The starting design is a 63-residue minibinder that lays two helices against its target, the mycothiol-dependent maleylpyruvate isomerase metal-binding domain-containing protein from an Anaerolineaceae bacterium.

Target sequence: MATQREICAANSASCEELTHFVNSLNEKQLGTAMPAGWTVSGVLCHLVYWDFRAITLLKQWQSTGITPTPNDFDLVNEAMRPLLLAIEPQKAVTLVIDYAQQIDSLIESLPESFFNSVQETGKTVILNRGIHRHTHMSEIKAILGFKATEIAPDSHLEP

Starting design: MSRAERRRYYLDKLSRLYRRFYKRFGEDRPAAKFLRELLVRFVRRFLGDDDLADDFNEVNSGR

In silico complex, binder last:
């Protein structure tokens, strides 16, 4: 089980990667079509929504206790897509950096006992933000034709 | 699409989301309330549309 310090370090590293990546995107790239009716900037706003949800949920749990909070990711993502696409592309860049920094700082500030309690519920994705960030950065890079990240051939190409 | 047409479109989309979620998870009232309040705050903060947020909340609260 990863420690709070280890999770926060991974989050910080992925936030730096995300920040550098999104700041490199021009207006044409931000407007580029993605699968299922998204654009690049829409996918950034999708990250914003889920960071905003995570912030809201963690703050609520600190106040009222950890409760089951079931979700339907596909339903929410499908319904929110037109609203997320309505956010101005350059604003999406600012927001995704801002909210990534906000959720990382919040997680870093959590009392260790509370962090451990959240981790024990099995909700590791709310604490480990890098998984979602890397998934969508990879999708965007593939669409935009960025050079494949240097990956140890055997360590990443396995299954 | 005019501003008013866009607001009606988004109100419809958000209300359908909430009602489908409520039908699936409505026995977990805190989860449904959380989603509604989260969507209200999202609309205000990221779309800057207080009228849409207020309309969505009113239509879908107090049941």
């Amino acid at each position: 089980m990863a420690t709070q310090r280890e999770i926060c370090a991974a989050n910080s590293a992925s936030c730096e990667e995300l920040t550098h990546f999104v700041n490199s995107l021009n207006e044409k790239q931000l407007g580029t079509a993605m699968p299922a009716g998204w654009t690049v900037s829409g996918v950034l706003c999708h990250l914003v929504y889920w960071d905003f949800r995570a912030i809201t949920l963690l703050k609520q749990w600190q106040s009222t206790g950890i409760t089951p909070t079931p979700n339907d990711f596909d339903l929410v993502n499908e319904a929110m897509r037109p609203l997320l696409l309505a956010i101005e592309p350059q604003k999406a860049v600012t927001l995704v950096i801002d909210y990534a920094q906000q959720i990382d700082s919040l997680i870093e500030s959590l009392p260790e006992s509370f962090f451990n309690s959240v981790q024990e519920t099995g909700k590791t994705v709310i604490l480990n933000r890098g998984i979602h960030r890397h998934t969508h950065m990879s999708e965007i890079k593939a669409i935009l034709g960025f050079k494949a990240t240097e990956i140890a051939p055997d360590s990443h190409l396995e299954p | 699409m005019s501003r008013a047409e866009r607001r009606r479109y988004y109100l419809d989309k958000l209300s359908r989301l909430y009602r489908r979620f409520y039908k699936r998870f409505g026995e977990d009232r805190p989860a449904a309330k959380f989603l509604r309040e989260l969507l209200v705050r999202f609309v205000r903060r990221f779309l800057g549309d207080d009228d849409l947020a207020d309309d969505f909340n009113e239509v879908n609260s107090g049941r």

The binder's first helix runs along the target from Pro70 to Leu83, with a salt bridge between binder Arg24 and target Asp72. The second covers the target helix bearing Tyr49, Phe52 and Thr56. Of the residues named here, those numbered up to 47 are the binder's and the rest are the target's.

All structures are computed rather than measured, so every effect on binding is a prediction. Each design is compared with the parent sequence, meaning the best so far.

## Design 1: Leu38Tyr and Arg41Tyr

Problem: In the second helix, Leu38 packs against target Tyr49, Phe52, Arg53 and Thr56, and Arg41 against Phe52. Is changing both to tyrosine favourable for binding?

Solution: Strongly unfavourable, by prediction. No reliable bound arrangement emerges. Two bulky rings may crowd this surface, though either change could be responsible.

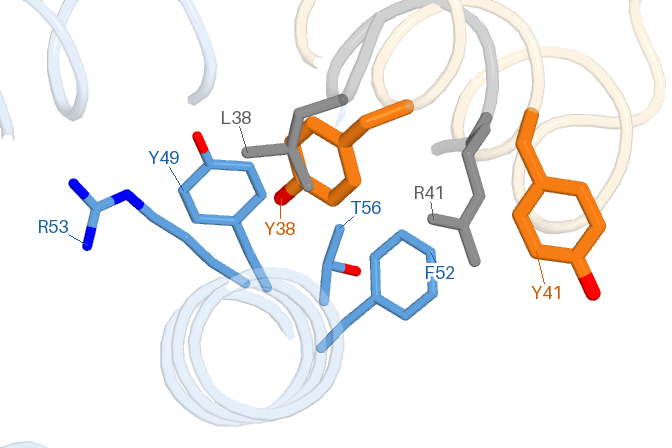
Leu38Tyr and Arg41Tyr beside target Tyr49, Phe52, Arg53 and Thr56, with old side chains gray, new ones orange and target residues blue. Each close-up shows one of several predicted models, with close polar atoms joined by dashes; the text goes by what most predictions agree on, which may be fewer bonds.

## Design 2: Leu39Glu

Problem: Leu39, in the second helix, rests on target Met80. Is the Leu39Glu version a better binder than the parent sequence?

Solution: No, it is predicted to be far poorer, and its placement is uncertain. Burying a charge against methionine probably costs hydration without offering a partner in return.

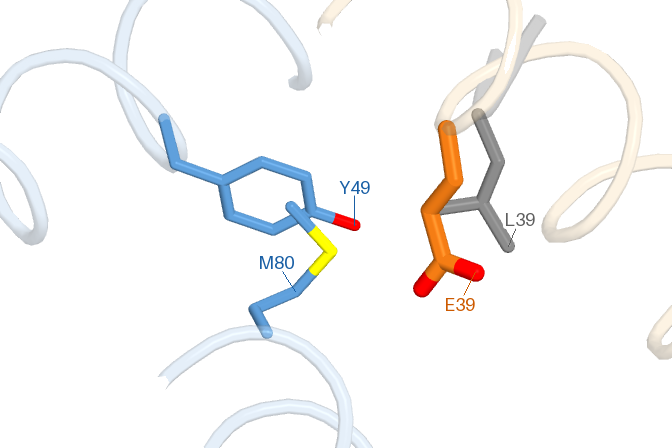
Leu39Glu with target Tyr49 and Met80.

## Design 3: Phe34Gln and Phe42Tyr

Problem: On the second helix, Phe34 contacts target Arg53, Thr56, Leu57 and Thr69, while Phe42 contacts Tyr49, Phe52, Met80 and Leu84. Are Phe34Gln and Phe42Tyr together harmful or helpful?

Solution: Very harmful, apparently, as the model finds no convincing complex. Both changes put polar groups where plain rings packed, a plausible cost that cannot be divided between them here.

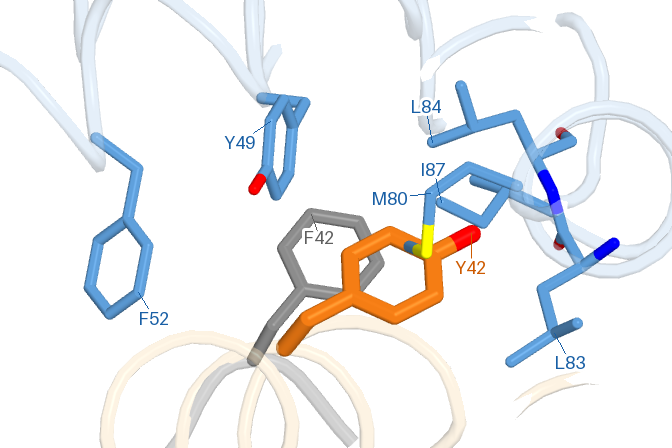
Phe42Tyr, laid onto the parent's pose, with target Tyr49, Phe52, Met80 and Leu84.

## Design 4: Leu35Tyr

Problem: Leu35, in the second helix, only grazes target Tyr49. Tag Leu35Tyr as better, worse or a tie.

Solution: Worse, in the prediction. Tyr35 reaches target Pro70, but Ala31 loses that contact, and Phe21 and Phe25 leave Asn71. Although Phe21 gains Val76 and Phe34 gains Gln60, the larger ring seems to unsettle the fit along the target loop.

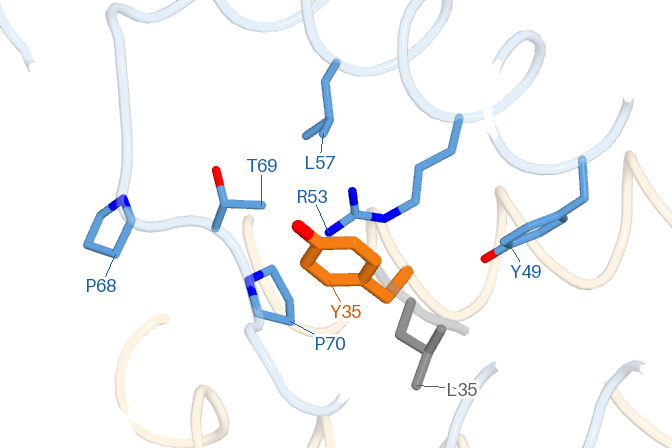
Leu35Tyr with target Tyr49, Pro68, Thr69 and Pro70.

## Design 5: Leu14Trp and Phe34Leu

Problem: Leu14, in the first helix, touches target Leu83, and Phe34 lies against Arg53, Thr56, Leu57 and Thr69. Where do Leu14Trp and Phe34Leu together stand relative to the parent sequence?

Solution: Far behind in predicted binding, with no dependable pose. Tryptophan may be too large for one site, or leucine may fill the other poorly.

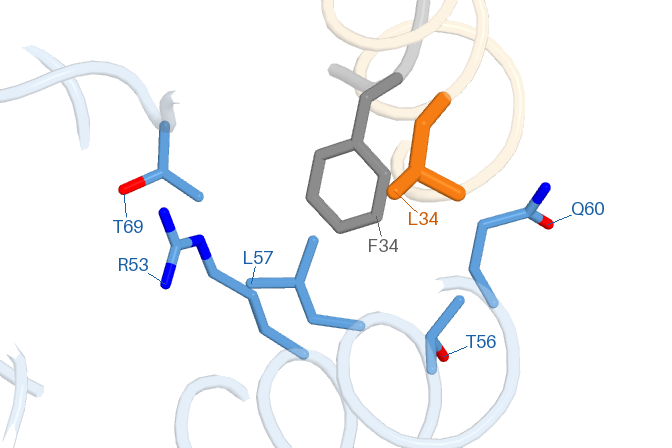
Phe34Leu with target Arg53, Thr56, Leu57 and Thr69.

## Design 6: Tyr10Trp and Phe42Asn

Problem: Tyr10, in the first helix, covers target Pro82 and Leu83, and Phe42 sits among Tyr49, Phe52, Met80 and Leu84. What is the impact of Tyr10Trp with Phe42Asn?

Solution: Strongly negative, most likely, and the binder cannot be placed with confidence. Small, polar asparagine would leave a hydrophobic pocket underfilled, though the tryptophan may contribute too.

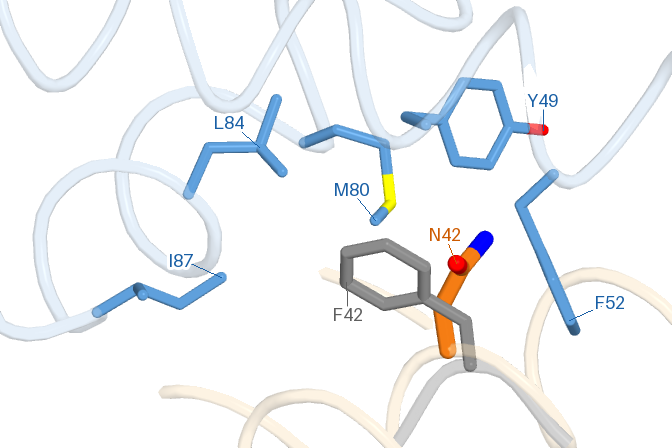
Phe42Asn, laid onto the parent's pose, with target Tyr49, Phe52, Met80 and Leu84.

## Design 7: Phe42Tyr

Problem: Phe42Tyr alone adds a hydroxyl to the ring held by target Tyr49, Phe52, Met80 and Leu84. Is that favourable or unfavourable?

Solution: The prediction is strongly unfavourable, again without a trustworthy pose. The pocket probably lacks room or a hydrogen-bond partner for the hydroxyl. This change could by itself account for design 3.

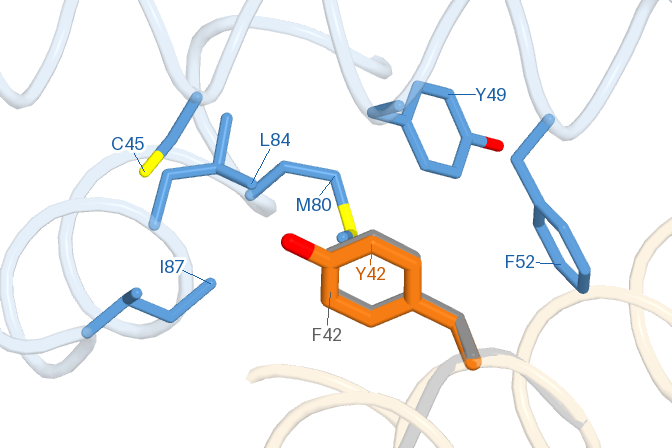
Phe42Tyr with target Tyr49, Phe52, Met80 and Leu84.

## Design 8: Phe34Tyr

Problem: Phe34 packs against target Arg53, Thr56, Leu57 and Thr69. Does Phe34Tyr make a better binder?

Solution: No, it is expected to be much poorer, and no clear binding mode appears. Together with the glutamine and leucine designs, which carried other changes, this suggests a site closely fitted to an unsubstituted ring.

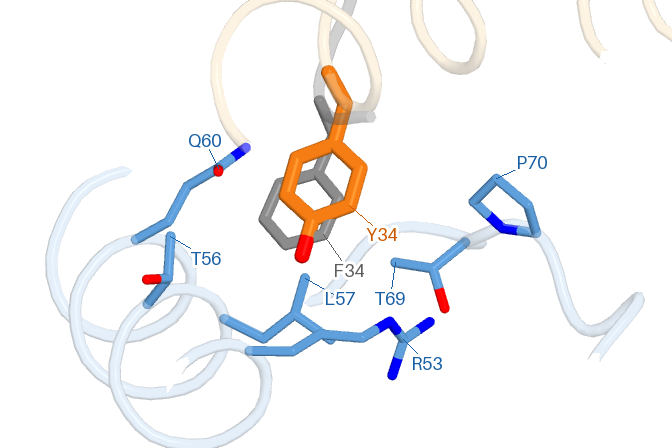
Phe34Tyr with target Arg53, Thr56, Leu57 and Thr69.

## Design 9: Arg45Thr

Problem: Arg45, late in the second helix, leans on target Phe52. Is Arg45Thr harmful or helpful?

Solution: Helpful, according to the model, and this design becomes the parent sequence. Thr45 merely brushes target Tyr99, while binder Leu17 gains contact with Met80. Removing a long, charged side chain may let the helices settle more closely.

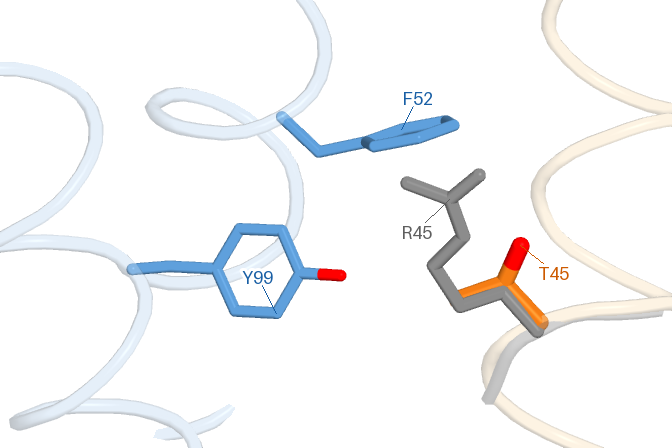
Arg45Thr with target Phe52 and Tyr99.

## Design 10: Phe21Asn and Phe25Lys

Problem: In the parent's first helix, Phe21 now lightly touches target Pro70, Asn71, Asp72 and Leu75, and Phe25 packs on Pro70 and Asn71. Is Phe21Asn with Phe25Lys better, worse or a tie?

Solution: Much worse, as computed. Asn21 skims Asp72 and Leu75, and Lys25 holds no lasting contact. The Arg24 salt bridge disappears, as do the contacts of Leu17 with Met80 and Phe34 with Thr69. The two rings probably brace the binder against this loop.

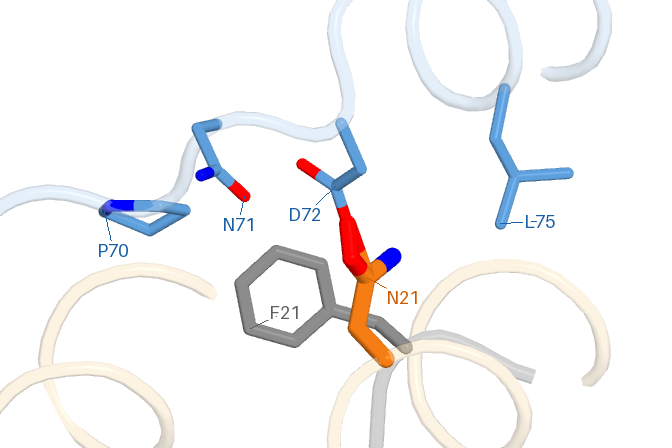
Phe21Asn with target Pro70, Asn71, Asp72 and Leu75.

## Design 11: Lys13Ser and Asp28Asn

Problem: Lys13, in the first helix, grazes target Ala79, Pro82 and Leu83. Asp28, in the connecting loop, now only brushes Pro70. Where does a design with Lys13Ser and Asp28Asn stand?

Solution: Ahead in predicted binding, so both changes join Thr45 in the parent sequence. Ser13 hydrogen-bonds to the backbone of target Ala79, and Asn28 to that of Pro68. Neutral donors may suit these spots better than charged groups, but neither change can be credited separately.

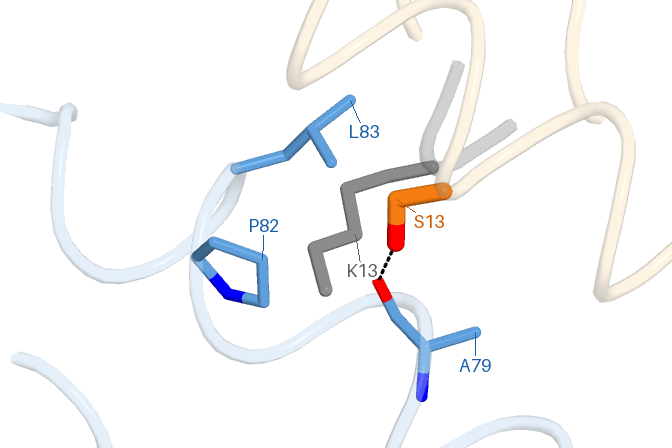
Lys13Ser with target Ala79, Pro82 and Leu83.

## Design 12: Lys23Ala and Phe25Tyr

Problem: In the first helix, Lys23 has no persistent target contact, while Phe25 rests on Pro70 and Asn71. How do Lys23Ala and Phe25Tyr affect binding?

Solution: Negligibly, most likely, by the model's estimate, so the parent sequence stays. Ala23 remains clear of the target, and Tyr25 packs on Pro70 and Asp72. This more polar site seems to tolerate a hydroxyl on the ring.

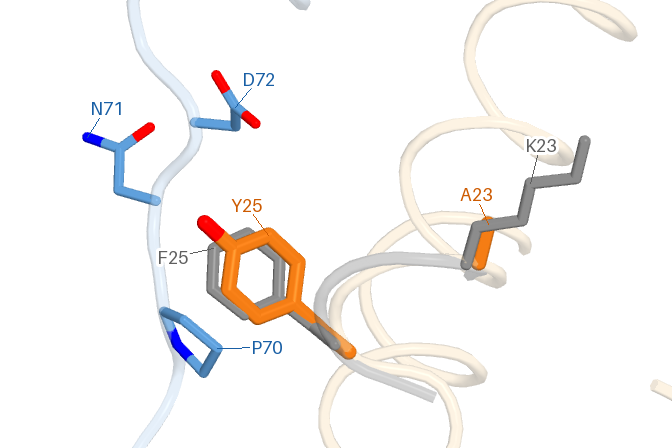
Phe25Tyr and Lys23Ala with target Pro70, Asn71 and Asp72.

## Design 13: Phe21Thr

Problem: In the current parent sequence, Phe21 packs against target Pro70. Is Phe21Thr favourable or unfavourable?

Solution: Unfavourable, the model predicts. Thr21 makes no steady contact, and Asn28 loses its hydrogen bond to Pro68. Like asparagine earlier, threonine is probably too small and polar to support the target loop.

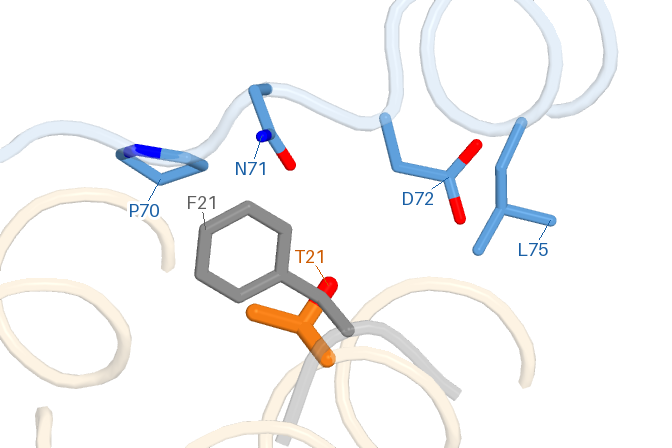
Phe21Thr with target Pro70, Asn71, Asp72 and Leu75.

## Design 14: Tyr10Leu and Ala31Gly

Problem: Tyr10 covers target Pro82 and Leu83, and Ala31, early in the second helix, meets Pro70. Do Tyr10Leu and Ala31Gly give a better binder?

Solution: No, a far poorer one is predicted. Leu10 keeps both partners, but Gly31 scarcely reaches Pro70. Glycine removes a methyl group and may loosen the helix, while leucine offers less surface than tyrosine. Either could matter.

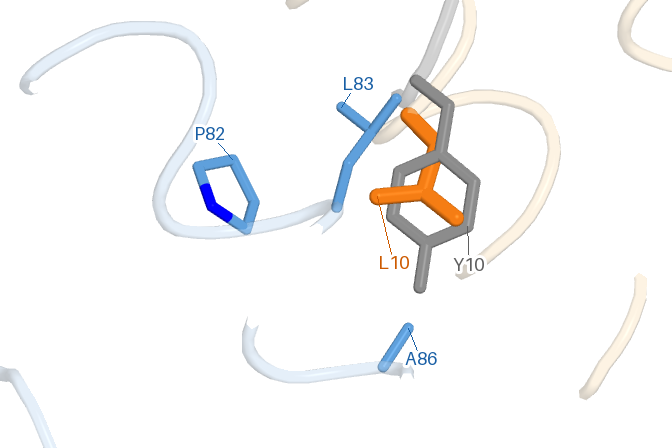
Tyr10Leu with target Pro82, Leu83 and Ala86.

## Design 15: Gly26Pro and Arg44Lys

Problem: Neither Gly26, in the loop, nor Arg44, in the second helix, steadily touches the target. Are Gly26Pro and Arg44Lys harmful or helpful?

Solution: Very harmful, apparently, in the model. Neither new residue engages the target. The Phe46 backbone gains a hydrogen bond to Lys91, but Leu17 leaves Met80, Asn28 leaves Pro68 and Phe34 leaves Thr69. Rigid proline may distort the turn between the helices, though it is not tested alone.

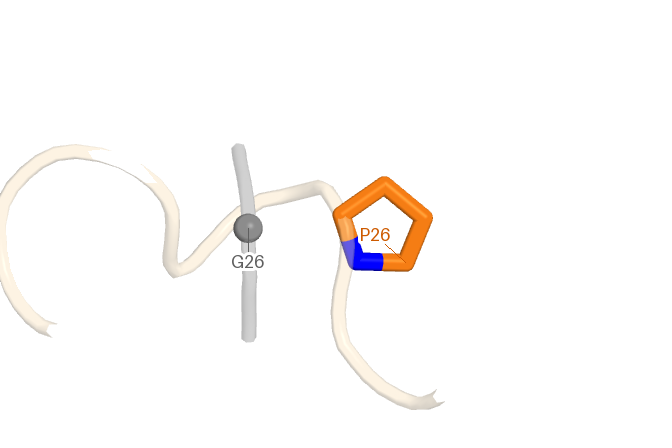
Gly26Pro, with no target residue close enough to be drawn.

## Design 16: Ser13Ala and Arg20Lys

Problem: In the first helix, Ser13 bonds to the backbone of target Ala79, and Arg20 lies on Leu75. Is Ser13Ala with Arg20Lys better, worse or a tie?

Solution: A predicted tie, and the parent sequence is kept. Ala13 just touches Ala79 and Leu83, and Lys20 still packs on Leu75. The serine's hydrogen bond therefore looks dispensable, and small size may matter more there.

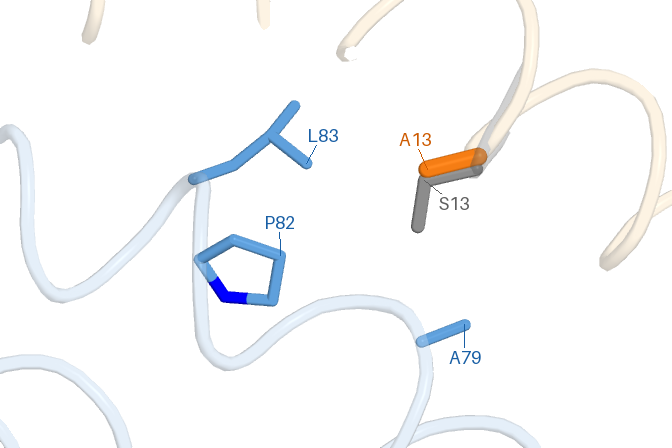
Ser13Ala with target Ala79, Pro82 and Leu83.

## Design 17: Phe46Tyr

Problem: Phe46, near the end of the second helix, nestles among target Val48, Phe52, Leu95 and Tyr99. Where does Phe46Tyr stand relative to the parent sequence?

Solution: Far behind, as modelled. Tyr46 retains only Val48 and Leu95. Phe34 gains Gln60, but Leu17 loses Met80 and Asn28 loses its bond to Pro68. The hydroxyl probably fits this hydrophobic patch badly and shifts the binder.

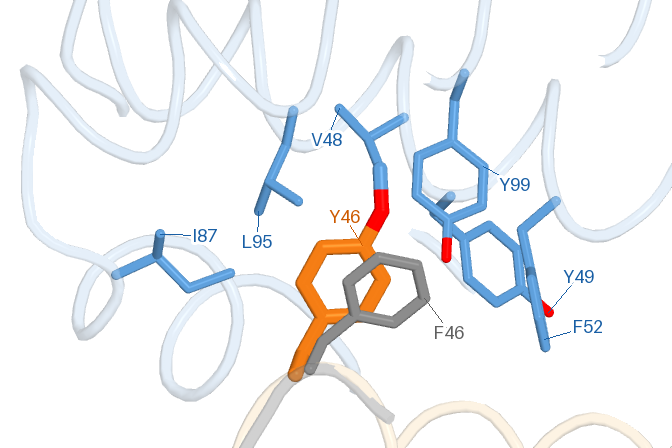
Phe46Tyr with target Val48, Phe52, Leu95 and Tyr99.

## The best design and what the target wants

Design 11 is the best overall. It carries Lys13Ser, Asp28Asn and Arg45Thr, has a confidently modelled interface, and is predicted to bind far better than the starting design.

Final sequence: MSRAERRRYYLDSLSRLYRRFYKRFGENRPAAKFLRELLVRFVRTFLGDDDLADDFNEVNSGR

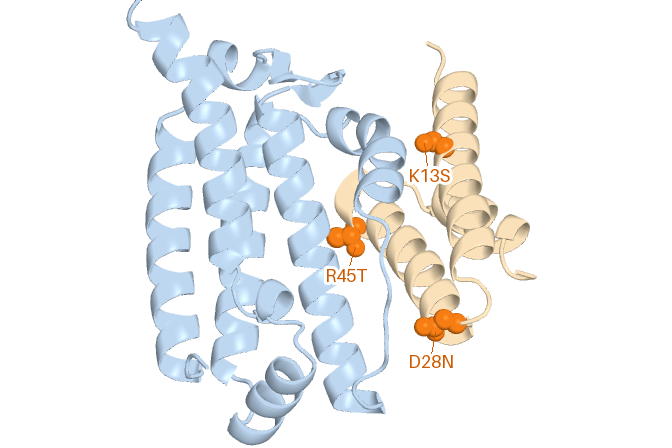
The final complex, with the target pale blue, the binder pale orange and the side chains that differ from the start as orange spheres.

The predictions favor a hydrophobic second helix, with phenylalanine at binder positions 34, 42 and 46, where even an added hydroxyl is costly. They also favor leucine over a charge at 39, against target Met80, and over a larger ring at 35. Leu38 and, on the first helix, Tyr10, Leu14 and Leu17 complete the packing, though none is tested alone.

Along the target's Pro70 loop, the predictions favor Phe21, an aromatic ring at 25 and probably Ala31, alongside the salt bridge from Arg24 to target Asp72. At the margins, they favor shorter or uncharged side chains: threonine at 45 and, on evidence from paired changes, serine or alanine at 13 and asparagine at 28. They weigh against polar groups or extra bulk in the hydrophobic centre, against removing the rings beside Pro70 and, more tentatively, against proline in the binder's turn.